A binder for this site on an RNA polymerase sigma subunit from Bacillota faces a problem of mixed chemistry. The site is helical, and its nonpolar side chains, which favor burial, lie among acids and amides, which need water or a polar partner. The binder is a 112-residue nanobody, numbered sequentially rather than by an antibody scheme. All structures and outcomes here come from computation, not experiment.

Target: MGKLEALVKKAKKGDGEAFVSLVQRYEDVLYKVASRLLQKDEDVADAMQEAIMVAYEKIHTLKNEEYFNTWICKILINTCNGILNKRQKIMLVEGNLEQKQDKNEFLKIELEDALNSLNKDYKMAIVLYYIVGLSIKEMSVFLKEPEGTIKSRLSRAKSILRNHYYSGEGVRVNEK

Starting nanobody: EVQLVESGGGLVQAGGSLRLSCVASGIISRFSALAWYRQPPGNERDWVATIIGGLALYADSVKGRFTVSRDNAKNTLYLQMNSLEPEDTATYYCWDERNKIWGQGTLVTVSS

Modelled complex:
């Protein structure tokens, strides 16, 4: 409510300054999400640019101004998914596995390394649930998949991430 | 710390063109909104154009005549102004929306 919803209403009516203010408020969140889904900085930049353009084109369709944060994050995630699909297609055309490279040192971000060990579907589920904060029901609607599928992806992705951290840090913890 | 320095203002005849530059010192995110505003003599600052993530937005009064662009390698924001009119006379300011920082301004005078 308040200032954010007022900005959304103005942006829906074509107010360019209001739209810019909205996007700028979410820039850090959008960057964080894209960085977790994509490996190369230029891909992150492309996803951010495309998401901003799509948001500009579609903001007049946003029915509930209260949900702007979830709405723009969904747009960003869709652009990230499109880039991942395009990269897979390019790799097949070249006939080689071109591994995405970590930036400097390969030592930097343990969370980033763990996320990159997940396949696309598991990575998407973790990002949507833990970083974006969607409920299982919201993810089911967004991804067009049953809640049971979402739950099993989250469970499996968490297991993979847990094993990655414990393997990288030494002794496994015997639980249960 | 970010500082913004505009240049390229001057005197130009109506119908002419001018290109303004705004060089940023310091770190500016490629996704920060960078904007041009202008302040006509005796008036408030009016929005002119913004570029954010490759999207360029313009005030109605300058659409089709002005083009905003950004060179991230040079940390520079540009405003290409064509078909200038006397009402375009103003001090033009660069604005960084994220850091809430103004440049010092550059004067553009359009004579009839």

## Step 1: G53N and L57N

The first step pairs G53N with L57N in CDR2, and predicted affinity drops sharply. In the starting design, G53 grazes target Q49 and I52, while L57 rests against target G16 and Y56. The variant has no reliable pose. Losing a nonpolar contact may matter, but neither mutation can be blamed alone.

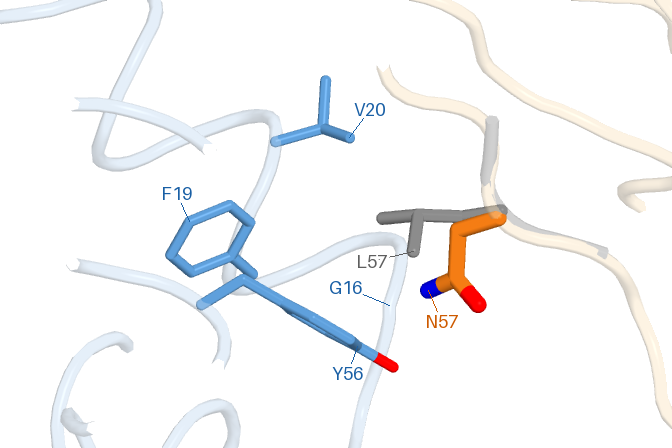
L57N overlaid on the earlier pose near target G16, F19, V20 and Y56, with the old side chain gray, the new one orange and target residues blue. Here and below, any dashes link polar atoms that lie close in one sampled model; the discussion ignores those that don't recur across predictions.

## Step 2: L55F

After L55F, in CDR2, predicted affinity improves. Leucine lies against target F19, I52, M53 and Y56. Phenylalanine keeps the last three, and the binder's L57 trades target G16 for F19. The broad ring probably covers this hydrophobic patch more fully. This variant becomes the current lead.

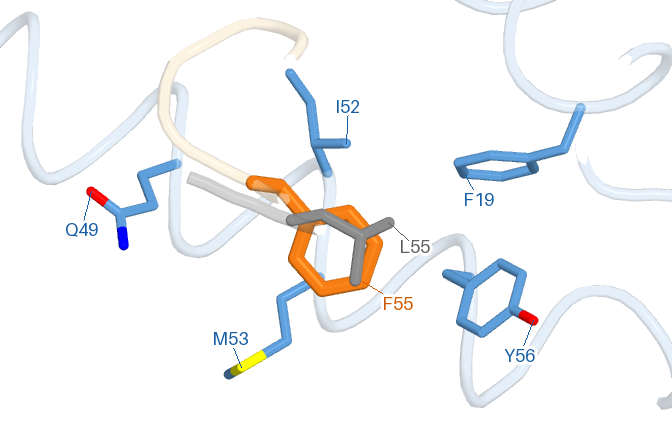
L55F with target F19, Q49, I52, M53 and Y56.

## Step 3: A33G and E97N

The binder takes A33G in CDR1 and E97N in CDR3, and its predicted affinity falls steeply. In the current lead, the A33 backbone hydrogen-bonds to target Q24, while E97 touches Q24 and hydrogen-bonds to target S21. No dependable pose emerges. Both mutations alter partners of Q24, and their effects cannot be separated.

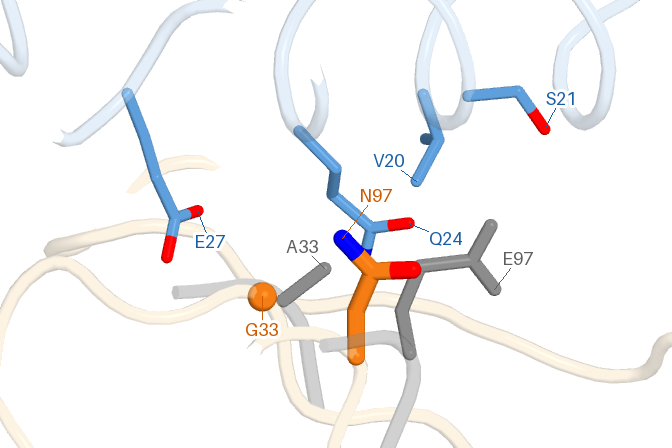
E97N and A33G with target V20, S21, Q24 and E27.

## Step 4: I52F

The effect of I52F on modelled binding, judged against the current lead, is a large reduction. This CDR2 isoleucine nestles among the target's V20, V23, Q24 and I52. With phenylalanine, the model cannot place the binder with confidence. The rigid ring may be too bulky here, even though it is hydrophobic.

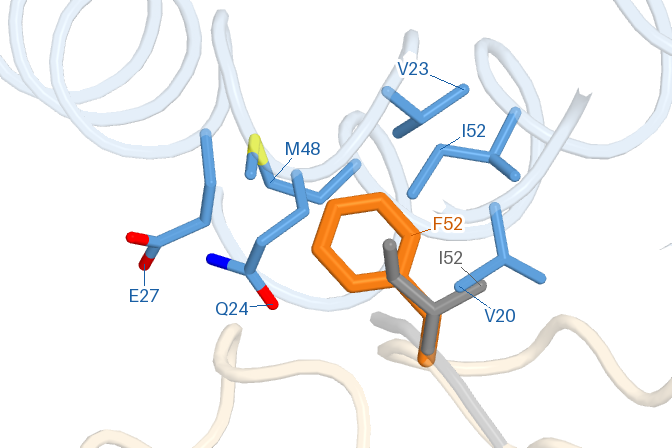
I52F overlaid on the earlier pose near target V20, V23, Q24, E27, M48 and I52.

## Step 5: E97D

When E97D is introduced in CDR3, the predicted complex is much weaker, and its pose is uncertain. Aspartate keeps the charge but is one methylene shorter, so it may not reach target S21 and Q24 as glutamate does. Charge alone appears insufficient.

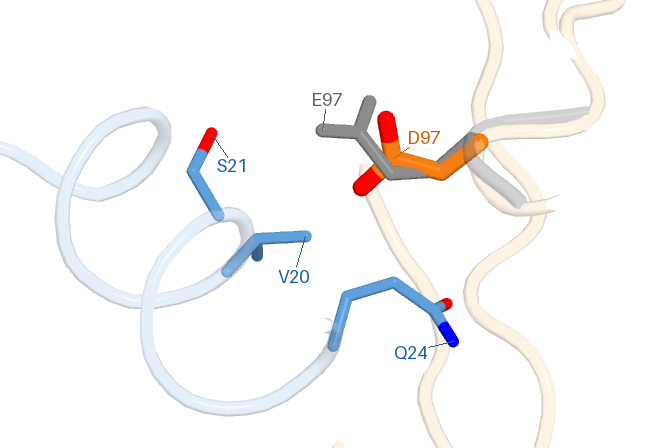
E97D overlaid on the earlier pose near target V20, S21 and Q24.

## Step 6: G53L

Next comes G53L in CDR2, and predicted affinity is roughly maintained. Glycine only brushes target A45, M48, Q49 and I52. Leucine packs against the first three, and the binder's G54 backbone gains a hydrogen bond to Q49. However, binder S29 loses its bond to target E27, and binder I52 and L57 each lose a contact. Gains and losses seem to cancel, and the current lead stands.

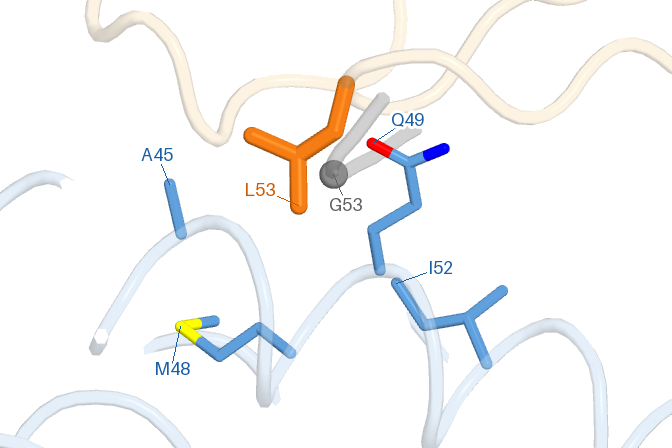
G53L with target A45, M48, Q49 and I52.

## Step 7: G53V

After G53V, predicted affinity is greatly reduced. The binder adopts a different pose, with valine against target I131, outside the original site. Since leucine is tolerated here, size alone is an unlikely cause. Valine branches next to the backbone, which may strain this loop.

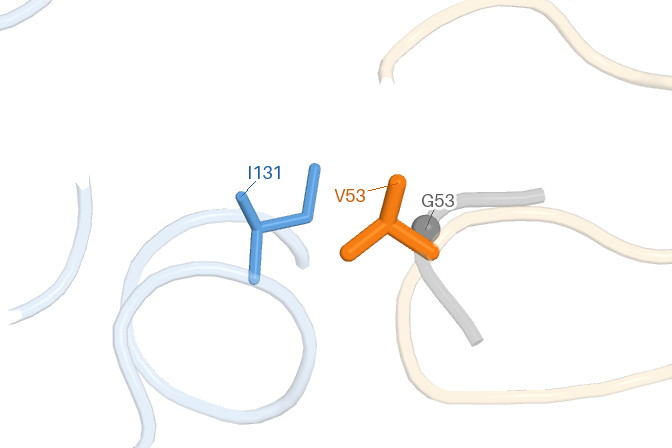
G53V near target I131, with the old binder overlaid on the new pose.

## Step 8: G54D

With G54D, also in CDR2, predicted affinity falls a long way. Glycine lies lightly against target Q49, whereas aspartate appears in another pose, bonded backbone to backbone with target Y130. The original loop may need a conformation that glycine adopts most easily. A new hydrogen bond means little when the whole binder has moved.

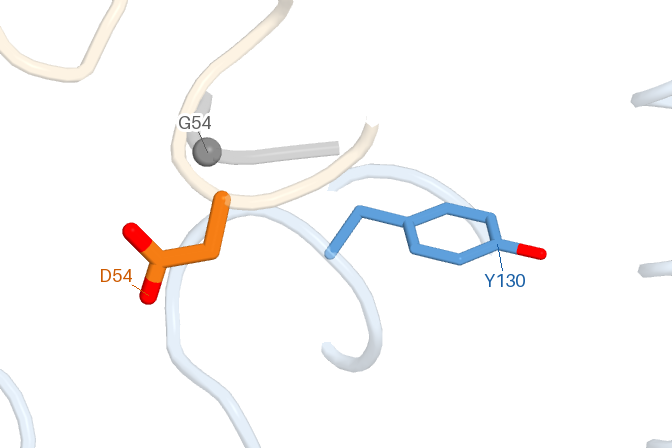
G54D near target Y130, with the old binder overlaid on the new pose.

## Step 9: T50W

The effect of T50W, in CDR2, is a reduction in modelled binding. Threonine touches target V20, and tryptophan extends to target V23 and I52 as well. Binder W47 and G54 also gain contacts, and the A33 backbone bond moves from target Q24 to E27. Yet binder S29 and Y37 lose their hydrogen bonds to target E27 and E17. The indole probably buys its packing by displacing its neighbors.

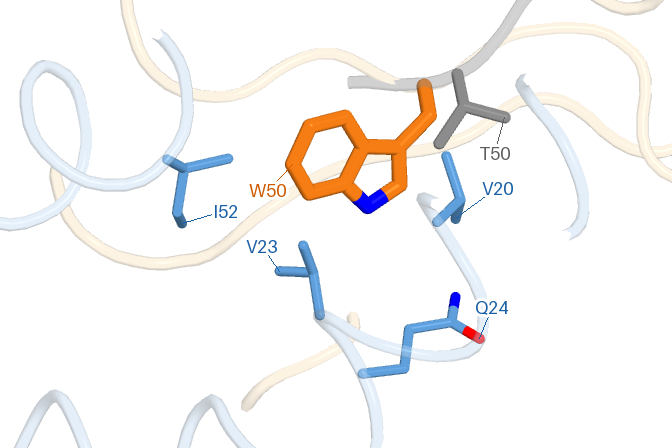
T50W with target V20, V23, Q24 and I52.

## Step 10: S32F and A33G

When S32F and A33G are introduced together in CDR1, the predicted complex is tighter. Serine scarcely reaches target Q24 and E27, but phenylalanine lies against target E27, D28 and Y31. The backbone at binder position 33 switches its hydrogen bond from Q24 to E27. Binder F31 leaves E27 and gains target D41 and V44, and framework W47 gains target V20. Binder S29 loses its bond to E27, and L57 its contact with target F19.

The ring plausibly supplies packing while glycine lets the loop adjust, though neither mutation is tested alone. Both are carried forward with F55 in the current lead.

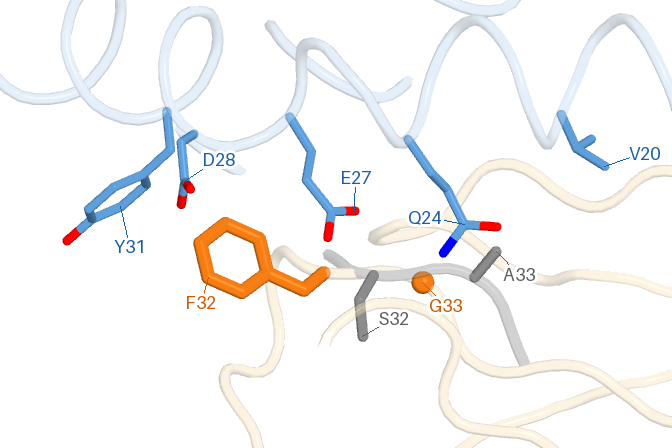
S32F and A33G with target V20, Q24, E27, D28 and Y31.

## Step 11: L57N

L57N is now tried alone, and predicted affinity worsens. Leucine covers target G16, V20 and Y56, while asparagine retains only G16. Despite a few new contacts elsewhere, framework W47 loses target G16 and V20, and Y37 loses its bond to target E17. A polar amide seems a poor cover for this surface, which may also contribute to the result of step 1.

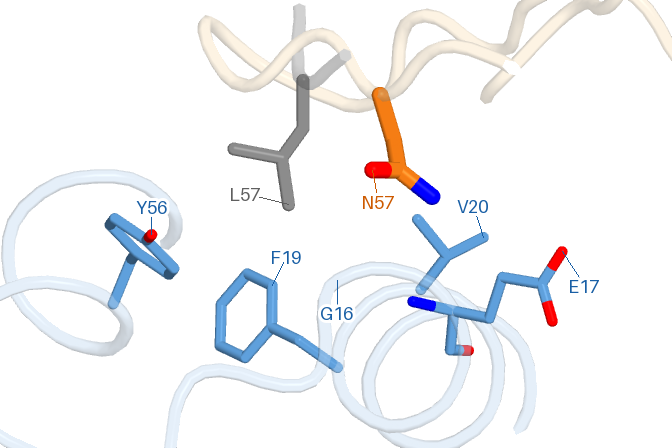
L57N with target G16, E17, F19, V20 and Y56.

## Step 12: F55L and E97Q

After F55L in CDR2 and E97Q in CDR3, predicted affinity is much reduced. In the current lead, F55 spans target F19, Q49, I52, M53 and Y56, while E97 only skims target S21 and Q24. The variant removes both a ring and a charge and has no trustworthy pose, so the cause cannot be assigned.

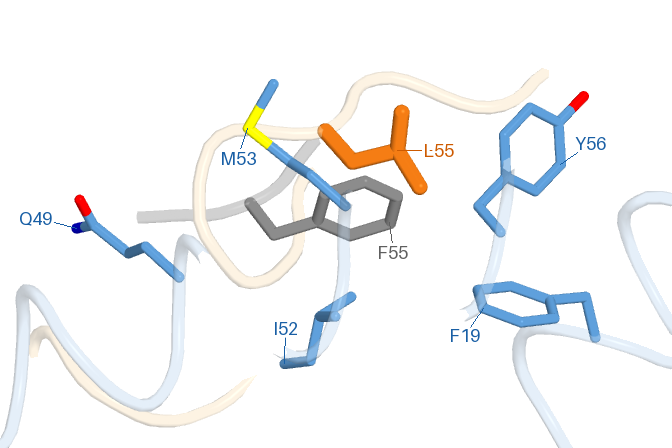
F55L with target F19, Q49, I52, M53 and Y56.

## Step 13: F55L

The binder takes F55L alone, and its predicted affinity falls sharply. Of the ring's partners, leucine keeps only target Y56. Binder E97 gains packing on target Q24, but F31 loses target D41 and W47 loses target V20. The ring thus appears to help seat the whole binder. This mutation could account for step 12 by itself, though that does not show E97Q to be harmless.

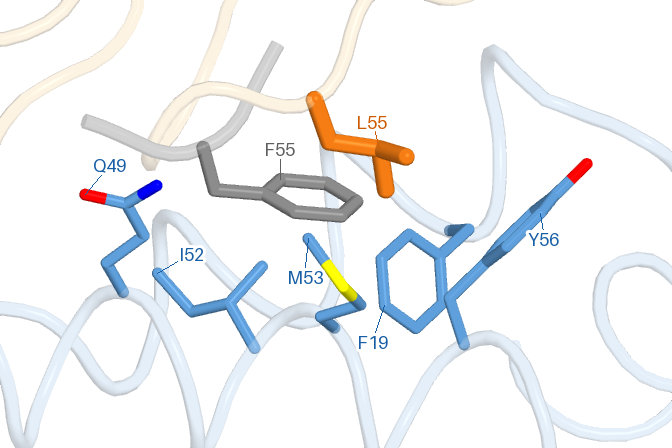
F55L by itself with target F19, Q49, I52, M53 and Y56.

## Step 14: E97V

Judged against the current lead, E97V brings a large reduction in modelled binding and leaves the pose unresolved. The glutamate's faint contacts with target S21 and Q24 do not explain this. Every variant that replaces it fares poorly, so it may help shape CDR3.

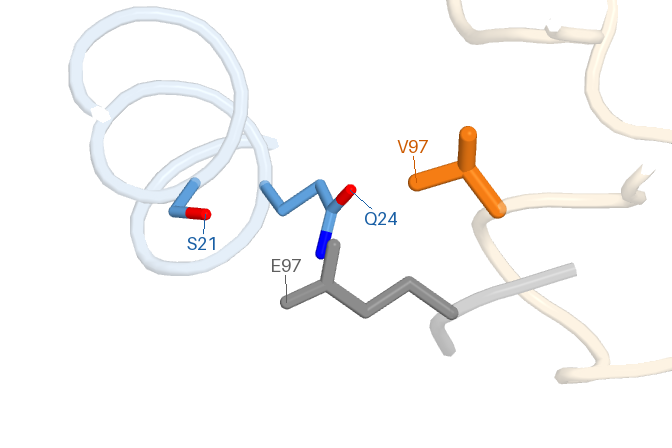
E97V with target S21 and Q24.

## Step 15: F31G and G33H

When F31G and G33H are introduced in CDR1, the predicted complex is far weaker. Binder F31 covers target Y31, D41, V44, A45 and M48, whereas glycine makes no lasting contact. Histidine touches and hydrogen-bonds to target E27, previously bonded by the G33 backbone, but the pose shifts and binder F32 loses target E27, D28 and Y31. Losing both aromatic contacts probably outweighs the histidine's contribution, although either mutation could drive the shift.

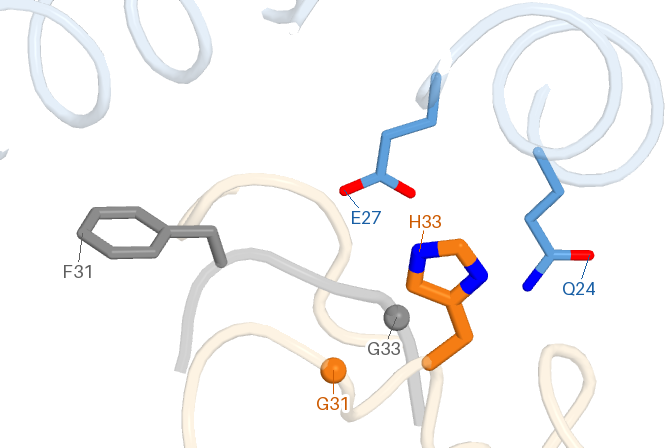
F31G and G33H near target Q24 and E27, with the old binder overlaid on the new pose.

## Step 16: G54N

With G54N in CDR2, predicted affinity worsens greatly, and no convincing pose is found. Glycine's slight contact with target Q49 offers little explanation. Neutral asparagine fares poorly just as aspartate does, which points to crowding or backbone geometry rather than charge.

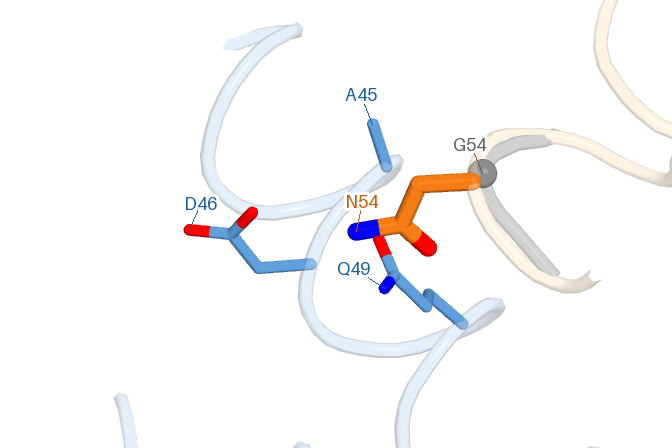
G54N overlaid on the earlier pose near target A45, D46 and Q49.

## Step 17: G33P

After G33P, in CDR1, predicted affinity is sharply reduced, with no settled pose. The G33 backbone hydrogen-bonds to target E27. Proline lacks an amide hydrogen and restricts the backbone, so it probably disrupts that bond or the loop's shape.

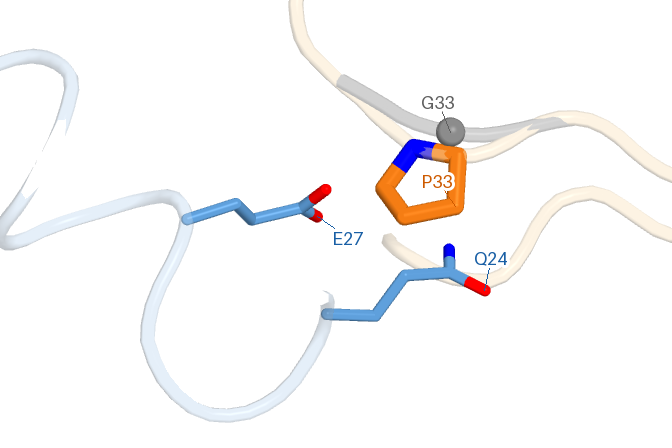
G33P overlaid on the earlier pose near target Q24 and E27.

## The resulting design

The best design is the lead from step 10, carrying S32F, A33G and L55F. Its interface is modelled with confidence, and its predicted binding is far better than that of the starting nanobody.

Final nanobody: EVQLVESGGGLVQAGGSLRLSCVASGIISRFFGLAWYRQPPGNERDWVATIIGGFALYADSVKGRFTVSRDNAKNTLYLQMNSLEPEDTATYYCWDERNKIWGQGTLVTVSS

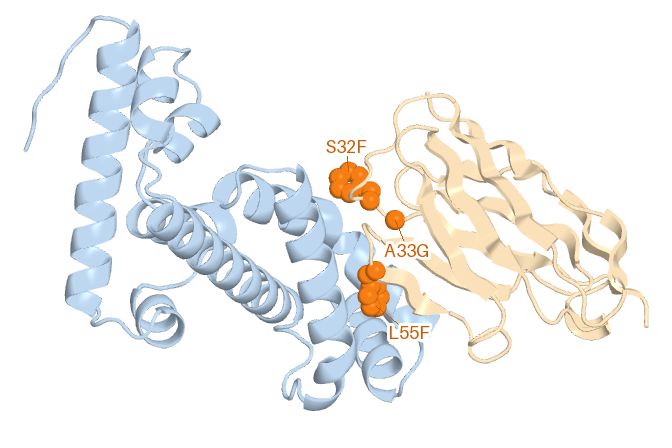
The final complex, with the target pale blue, the binder pale orange and the side chains that differ from the start as orange spheres.

## What this target wants

The predictions favor aromatic rings at binder positions 31, 32 and 55. F55 covers the target patch around I52, M53 and Y56 and has the most direct support. F31 covers target V44, A45 and M48, and F32, paired with G33, lies along target E27, D28 and Y31. Around target V20, the models prefer the moderate size of binder T50 and I52 and the nonpolar side chain of L57.

Hydrogen bonds join the binder's G33 backbone to target E27 and framework Y37 to target E17, where W47 also packs. Binder R98 forms a salt bridge with target D28. Y37, W47 and R98 are never mutated, so their importance is inferred from contacts alone.

The predictions also favor keeping binder G54 and E97, despite their light contact. They argue against large rings at binder positions 50 and 52, leucine at 55, asparagine at 57, proline at 33 and valine at 53, where leucine is tolerated without gain. Added bulk appears useful only where the rest of the interface can accommodate it.